# Designing a minibinder against Cmr5

The target is the bacterial CRISPR type III-B/RAMP module-associated protein Cmr5.

Target sequence: MVSLEQIRAYNAFQAAQQVGANKDFLAFARNLPSLFQNNGLLATWAFMLAKAKKENYTINIMNTLLEHFRTPQIGLVPNDQKTAEEVFNAVWTQASFQSQQLMNLTAEAIAFSGWIKRAAEALCDTEGGQG

Starting binder sequence: SSSSEEKLVEMLRRAILVLLSMALGYLDDLKEKFSKKRRKRIKKILRRIRGIVEKTDDPEELKKILRQVVKILEEVMDEDEEDEEEEEEEEEDD

This is the structural model for those sequences.
Amino acid sequence: MVSLEQIRAYNAFQAAQQVGANKDFLAFARNLPSLFQNNGLLATWAFMLAKAKKENYTINIMNTLLEHFRTPQIGLVPNDQKTAEEVFNAVWTQASFQSQQLMNLTAEAIAFSGWIKRAAEALCDTEGGQG
Amino acid sequence: SSSSEEKLVEMLRRAILVLLSMALGYLDDLKEKFSKKRRKRIKKILRRIRGIVEKTDDPEELKKILRQVVKILEEVMDEDEEDEEEEEEEEEDD
């Protein structure tokens, strides 16, 4: 059985590897833990949805989060093929969605985003070295 | 009508207030990209929404407001719209 930290690290590094060199993704990933910690899941997700109209990298961030949330050992979001926008509009903002579930998602988003930041710093810097 | 509903209301209110602060900050940071008329109108709407959110305890109303604020953020973040196009239209209206 793999630890929760190992699952977080694996999913984050896999996502960053798929993105590759990308300054915009890296810059956003560096801010992501602070965004979740200071603003919570709903506000941060809404912000990313608004940016997604012009900035494809926030779509990549949201999809990375959803794939992580859908990982069986995490299991916070069902594998129902809802998009990042549909999950927000049709699930997370409905009265039937329990506040404890939203708090659990927010806590996991904070923890996982720390690994997204680390993975992006390692794999998405366009200068190749630490320069 | 439960303590769970009260927590949802609190979470929605906080989320909306954060988004309003973000939108107001974008309007100030990107003022060269918006017409003066559009900026004034959006700021007025955001300030009115802030007042309503602080007084509203209805979760269905707060969710409606959240969706409205998301659409306003989309408008504020639209980098394709420039003040020069809006300013030219304002001059034509004169």
């Amino acid at each position: 059985m793999v630890s929760l930290e190992q699952i977080r690290a694996y999913n984050a590094f896999q996502a960053a590897q798929q993105v590759g060199a990308n300054k915009d993704f890296l810059a956003f990933a560096r801010n992501l833990p602070s965004l979740f910690q200071n603003n919570g899941l709903l506000a941060t997700w809404a912000f990313m949805l608004a940016k997604a109209k012009k900035e494809n990298y926030t779509i990549n961030i949201m999809n990375t989060l959803l794939e992580h949330f859908r990982t069986p050992q995490i299991g916070l979001v069902p594998n129902d093929q809802k998009t990042a926008e549909e999950v927000f509009n049709a699930v997370w903002t409905q009265a039937s969605f329990q506040s404890q579930q939203l708090m659990n998602l927010t806590a996991e988003a904070i923890a996982f985003s720390g690994w997204i930041k680390r993975a992006a710093e390692a794999l998405c810097d366009t200068e190749g070295g630490q320069g | 009508s439960s303590s769970s509903e009260e927590k949802l209301v609190e979470m929605l209110r906080r989320a909306i207030l954060v988004l309003l602060s973000m939108a107001l900050g974008y309007l100030d940071d990107l003022k060269e990209k918006f017409s003066k008329k559009r900026r004034k109108r959006i700021k007025k709407i955001l300030r009115r929404i802030r007042g309503i959110v602080e007084k509203t305890d209805d979760p269905e109303e707060l969710k409606k407001i959240l969706r409205q604020v998301v659409k306003i953020l989309e408008e504020v973040m639209d980098e394709d719209e420039e003040d020069e196009e809006e300013e030219e239209e304002e001059e034509e209206d004169d």

Nothing here is measured in a lab: every structure and every outcome is a computed prediction.

## Around target Phe47 and Ser99

What happens when Y26E/E91I changes two binder residues that have no steady contact with the target, Tyr26 in helix 1 and Glu91 in a loop? Predicted binding is essentially unchanged, so the starting design remains the current lead. The new Glu26 just grazes target Phe47, and Ile91 finds no lasting partner. Contacts appear elsewhere, including a salt bridge from binder Glu79 to target Lys54, but bring no net benefit. Both mutated positions probably lie too far out to matter much.

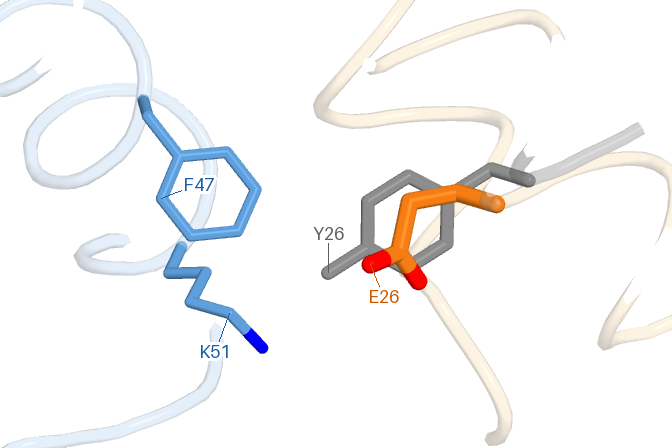
Y26E beside target Phe47 and Lys51, with the old side chain in gray, the new one in orange and target residues in blue. Throughout, dashed lines are the polar contacts of just the one model drawn; the discussion ignores those that don't recur across predictions.

Binder Met22, in helix 1, rests against target Phe47, while binder Asp80, in helix 3, has no steady partner on the target. How does M22F/D80K fare? The modelled interaction gets weaker, and the mutant cannot be placed on the target with confidence. Aromatic rings often pair well, but a rigid phenylalanine may fit this spot less easily than a flexible methionine. The charge reversal at position 80 could also contribute.

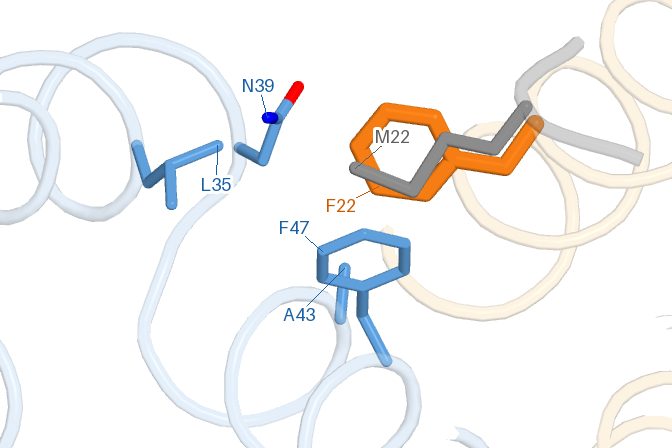
M22F with target Leu35, Asn39, Ala43 and Phe47.

What about L8M/M77V? In helix 1, binder Leu8 only brushes target Ala95 and Ser99, and in helix 3, binder Met77 lies against target Phe47, Ala50 and Lys51. The result is a large predicted gain, and this mutant becomes the current lead, with both mutations carried forward.

Met8 now settles against target Phe97, Ser99 and Leu102, whereas Val77 hardly reaches target Ala50 and Lys51. Binder Ser4 gains a hydrogen bond to the backbone of target Ser99, and binder Pro59 and Leu66 pick up target Ala95 and Thr93, respectively. The longer, unbranched methionine plausibly reaches a surface that leucine cannot, although the mutations arrive together and neither can take the credit alone.

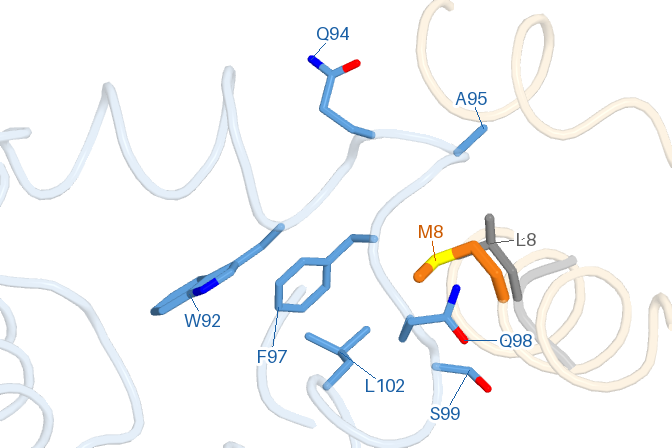
L8M among target residues including Ala95, Phe97, Ser99 and Leu102.

## The contact faces of helices 1 and 3

Binder Val70, in helix 3, makes only a glancing contact with target Ala46. What does one more carbon do in V70L? It is predicted to destabilize the complex severely, and no reliable binding arrangement emerges. With no contacts to inspect, the reason is a guess: leucine may need more room than the facing helices allow. A light contact need not mean that there is a cavity to fill.

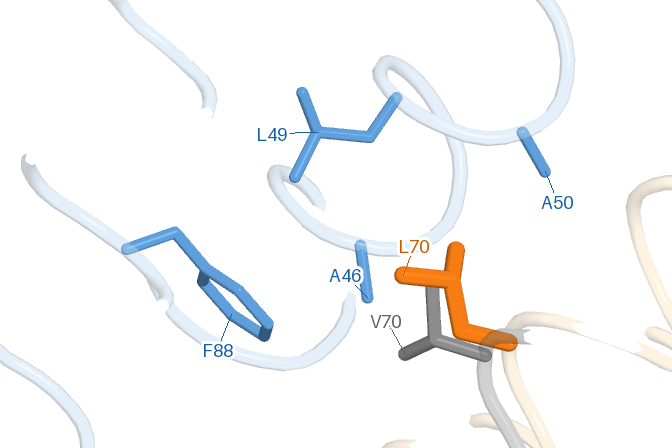
V70L facing target Ala46, Leu49, Ala50 and Phe88.

How does helix 1 respond to M8Q/R14Y? Binder Met8 sits against target Phe97, Ser99 and Leu102, and binder Arg14 skims target Asn38. Predicted binding is greatly reduced, with no dependable placement of the binder. Glutamine is about as long as methionine but ends in a polar amide, which may suit the nonpolar Phe97 and Leu102 poorly. Trading a flexible, charged arginine for an aromatic ring could carry a cost of its own.

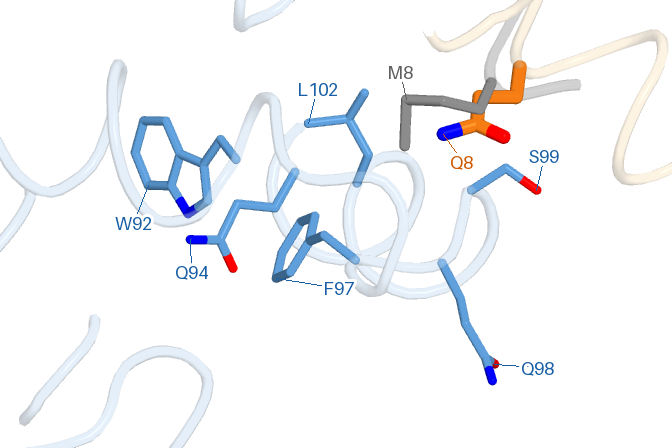
M8Q with target Trp92, Phe97, Ser99 and Leu102.

Back in helix 3, binder Leu73 leans on target Phe47 and Ala50. What should we expect from L73M, which exchanges one hydrophobic side chain for another? This mutant is expected to be a much weaker binder. Met73 keeps target Ala50 but loses Phe47, and binder Leu19 comes away from target Ala43. Leucine's branched shape may brace the packing of both binder helices here, in a way that hydrophobicity alone cannot.

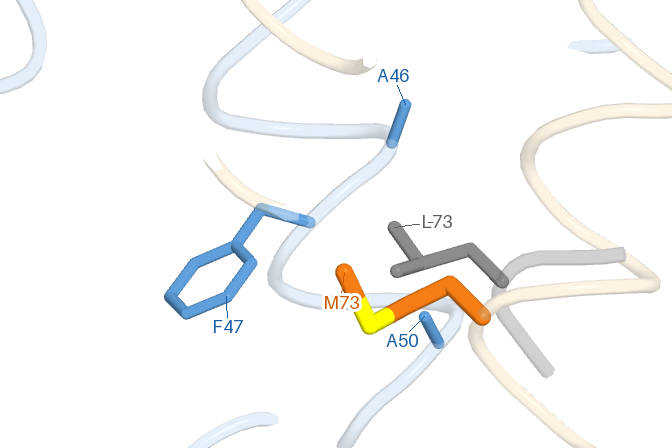
L73M next to target Ala46, Phe47 and Ala50.

Suppose the only mutation is M8N, placing a short amide where binder Met8 meets target Phe97, Ser99 and Leu102. Which way does the prediction move? The modelled interaction gets far weaker. Asn8 hydrogen bonds to the backbone of target Ala95, Phe97 and Ser99 and lies against Ala95, but it does not reach Leu102. Binder Ser4 loses its bond to the backbone of target Ser99, and binder Ala15 and Leu19 both leave target Ala43. The new hydrogen bonds probably do little more than replace bonds to water, and so fail to repay the lost nonpolar packing.

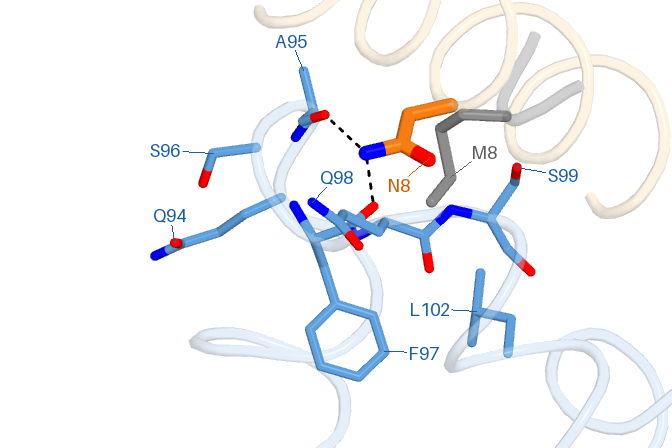
M8N beside the target stretch from Gln94 to Ser99, and Leu102.

Binder Glu74, in helix 3, touches target Ala50. What comes of shortening it and removing its charge with E74S? A large predicted loss follows. Ser74 still touches Ala50, and binder Val70 gains packing with target Ala46 and Ala50, while binder Leu66 loses target Thr93. These contacts do not readily explain so large an effect. One possibility is that glutamate offers a useful negative charge near target Lys53.

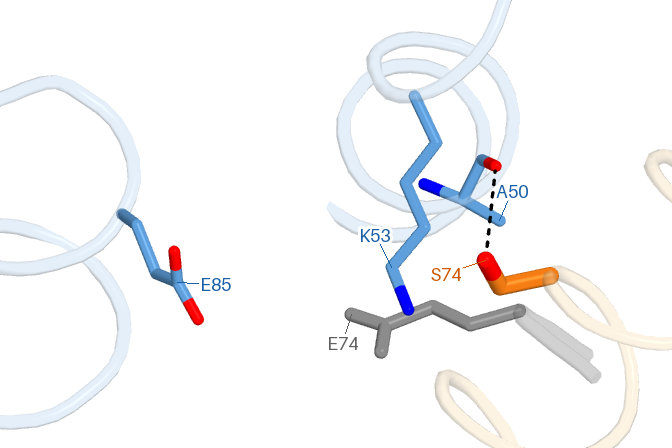
E74S with target Ala50, Lys53 and Glu85.

What does M8L/A15S do to the current lead? It returns leucine to the place where binder Met8 meets target Phe97, Ser99 and Leu102, and it adds a hydroxyl to binder Ala15, which nestles against target Leu42 and Ala43. The pair is predicted to destabilize the complex greatly, and the binder's position becomes uncertain. Leucine may give up methionine's reach, and serine may bury a polar group in a tight, nonpolar spot. This mutant cannot separate the two effects.

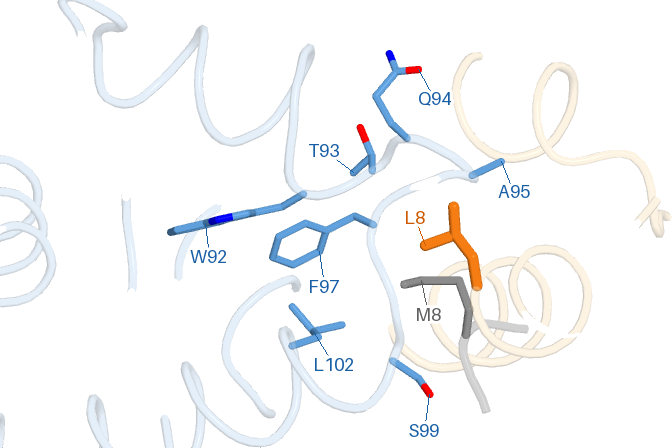
M8L among target residues including Trp92, Phe97, Ser99 and Leu102.

Binder Arg14 has only a faint contact with target Asn38, and binder Glu60, early in helix 3, has no steady one. How much does R14E/E60P matter? Predicted binding falls sharply. Glu14 has no lasting contact, Pro60 comes to rest on target Ala95, and binder Leu66 parts from target Thr93. The reversed charge may be unwelcome, or proline, which lacks a backbone NH, may alter how helix 3 begins. Either could outweigh the added contact.

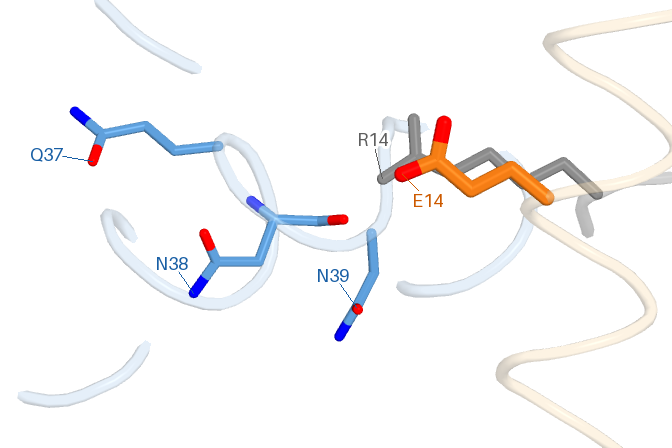
R14E near target Gln37, Asn38 and Asn39.

And if neighbours in helix 3 change together, as in L73M/E74N? Binder Leu73 contacts target Phe47 and Ala50, and binder Glu74 shares that alanine. The mutant is expected to bind far more weakly, and its modelled placement is too uncertain to read contacts from. This agrees with the single mutants at these positions: asparagine, like serine, removes the charge and length of Glu74, and it evidently does not rescue L73M.

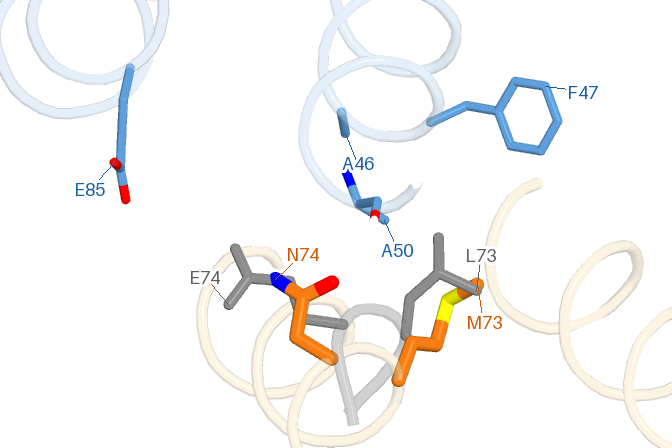
L73M/E74N laid onto the current lead's pose, with target Ala46, Phe47, Ala50 and Glu85.

## Along helix 1, from its N-terminal end

Near the start of helix 1, binder Ser4 hydrogen bonds to target Gln98 and Ser99, including the backbone of Ser99. What is the effect of S4N? Predicted binding is improved, and the mutant becomes the current lead, adding S4N to L8M/M77V. Asn4 bonds to the backbone of target Phe97 as well as that of Ser99, keeps a further hydrogen bond to Ser99, and lies against Gln98. Binder Val70 also gains contact with target Ala50. The amide reaches farther than a hydroxyl and has separate donor and acceptor groups, which likely matches the exposed backbone of this target loop.

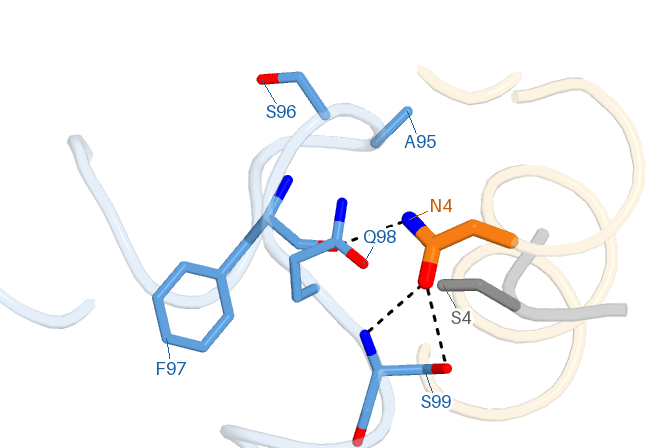
S4N against the target loop from Ala95 to Gln98, and Ser99.

With binder Asn4 engaging target Phe97, Gln98 and Ser99, and binder Leu12 resting on target Thr93, what do the tyrosines of N4Y/L12Y bring? They bring a large predicted loss, and no trustworthy model of the complex. Tyrosine is unlikely to reproduce asparagine's close bonds to the backbone, and a ring at position 12 may crowd the interface. Either mutation, or both, could be responsible.

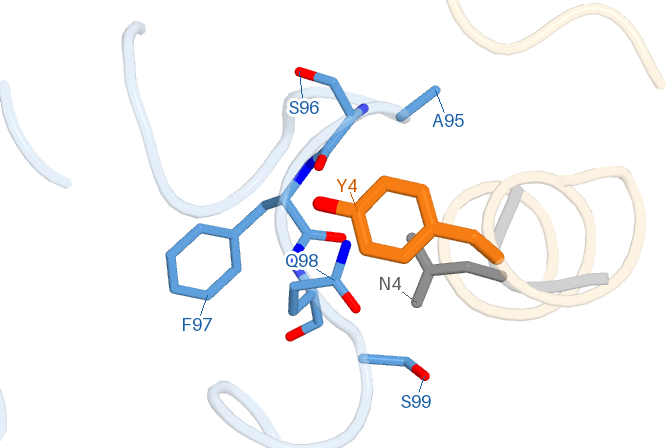
N4Y laid onto the current lead's pose, beside target Ala95 through Ser99.

Farther along helix 1, binder Met22 now contacts target Asn39 and Phe47. How does M22F behave on its own? The modelled interaction becomes much weaker. Phe22 retains target Phe47 but not Asn39, and binder Lys63 loses its hydrogen bond to target Gln94, although binder Met11 gains target Met103. This time the effect belongs to phenylalanine alone. Methionine can probably bend to meet both of its partners, whereas the stiff ring may nudge the binder out of position.

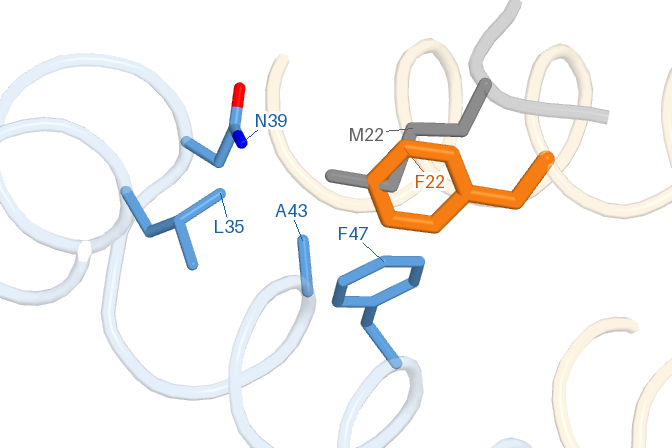
M22F as a single mutation, with target Leu35, Asn39, Ala43 and Phe47.

## Around target Thr93, Ala95 and Ala50

Binder Leu12 lies against target Thr93. Does it matter where the side chain branches, the only thing L12I changes? Predicted binding stays about level, and the current lead keeps its leucine. Ile12 still meets Thr93, though binder Lys63 no longer packs against that threonine and binder Val70 loses target Ala50. The site appears to accept either shape of a medium-sized aliphatic side chain.

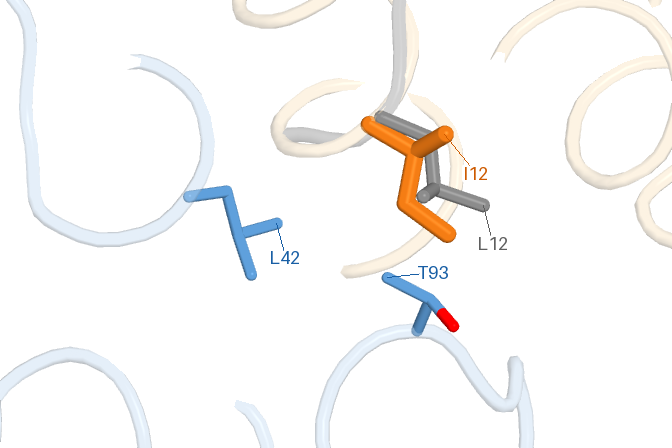
L12I with target Leu42 and Thr93.

At the start of helix 3, binder Pro59 sits against target Ala95. What follows from P59A? The mutant is expected to be a weaker binder. Ala59 scarcely reaches Ala95, and binder Lys63 stops packing against target Gln94. The proline ring probably supplies both a small nonpolar surface and a fixed backbone that holds this end of the helix by the target loop.

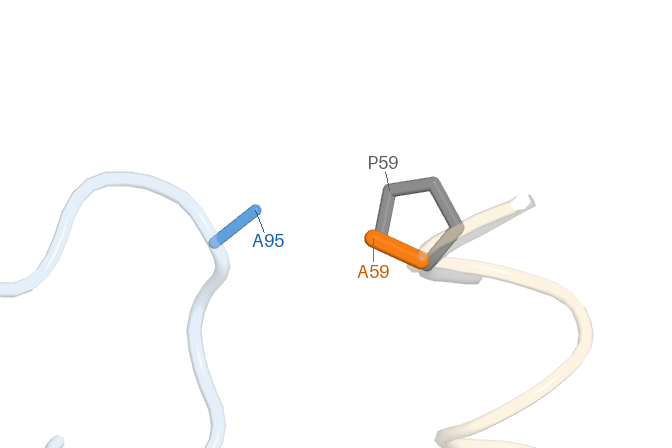
P59A opposite target Ala95.

How does L12G/R14H compare with the current lead, where binder Leu12 touches target Thr93 and binder Arg14 hydrogen bonds to the backbone of target Asn38? Predicted binding is reduced by a wide margin. Gly12 only grazes target Trp92, and His14 has no steady partner. Packing shifts elsewhere too: binder Glu5 and Met8 lose target Ala95, and binder Ala15 loses target Ala43, while new contacts form with target Gln98, Met103 and Lys54. Glycine removes a side chain and tends to loosen helices, and histidine may be too short to reach Asn38, so both are plausible causes.

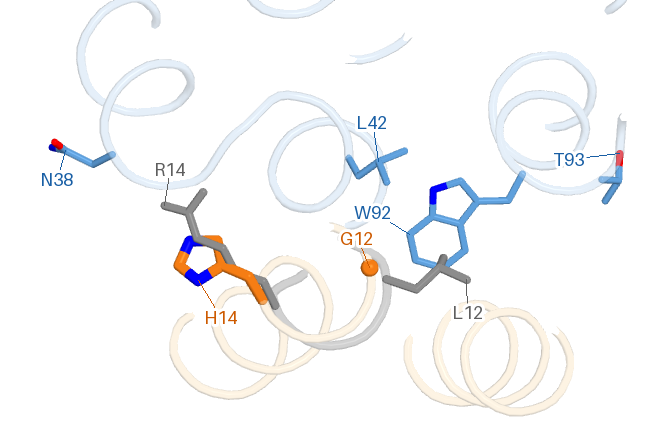
L12G/R14H with target Asn38, Leu42, Trp92 and Thr93.

Binder Leu12 rests on target Thr93, and binder Leu73 on target Ala50. What happens with L12I/L73R? The combination is predicted to destabilize the complex heavily, leaving no convincing bound arrangement. Because L12I alone makes little difference, suspicion falls on Arg73, which would push a long, charged side chain toward the nonpolar surface around target Phe47 and Ala50.

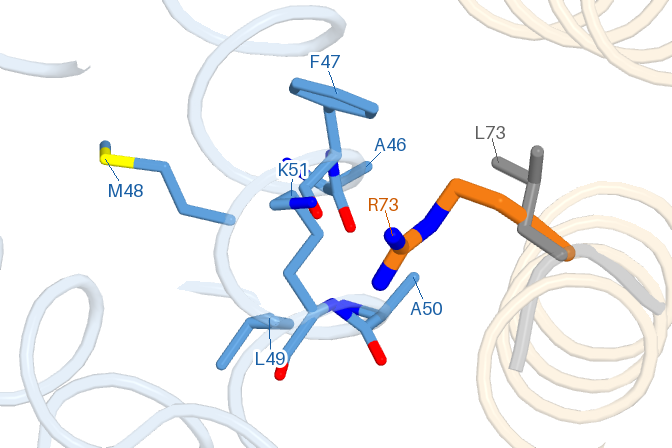
L73R laid onto the current lead's pose, along target Ala46 through Lys51.

## The whole interface

The best design overall carries S4N/L8M/M77V and is expected to be a much stronger binder than the starting design. Its interface is modelled with confidence.

Final binder sequence: SSSNEEKMVEMLRRAILVLLSMALGYLDDLKEKFSKKRRKRIKKILRRIRGIVEKTDDPEELKKILRQVVKILEEVVDEDEEDEEEEEEEEEDD

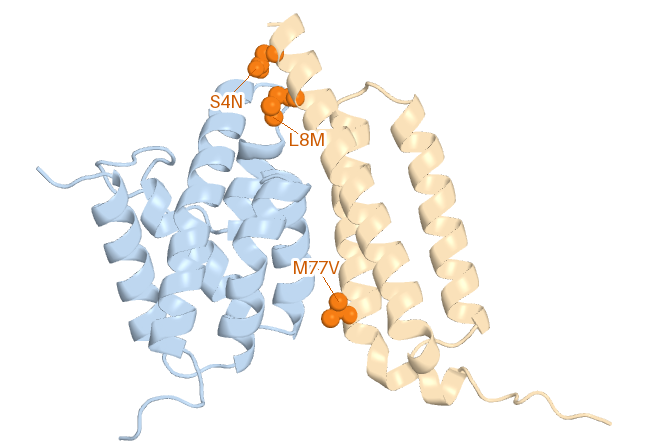
The final complex, with the target in pale blue, the binder in pale orange and the side chains changed by S4N/L8M/M77V as orange spheres.

So what does Cmr5 want from a binder? Around target Thr93 to Leu102, the predictions favor a compact amide at binder position 4 to bond with the loop backbone, and a long, flexible, nonpolar methionine at position 8 to reach target Phe97 and Leu102. Leucine and isoleucine both serve at binder position 12, and proline is preferred to alanine at 59.

Across target Asn38 to Lys54, the predictions favor keeping the binder's close fit: flexible Met22, compact Val70, branched Leu73 and acidic Glu74, which forms a salt bridge with target Lys53 in the final model. Small Ala15 and long, basic Arg14 also look worth keeping on the binder, though they are only ever changed alongside other residues.

The predictions argue against a polar side chain at binder position 8, even one that adds hydrogen bonds, and against a rigid ring at 22, extra bulk at 70, methionine or probably a charge at 73, and a short, neutral residue at 74. On this surface, the shape of a nonpolar side chain appears to matter as well as its hydrophobicity.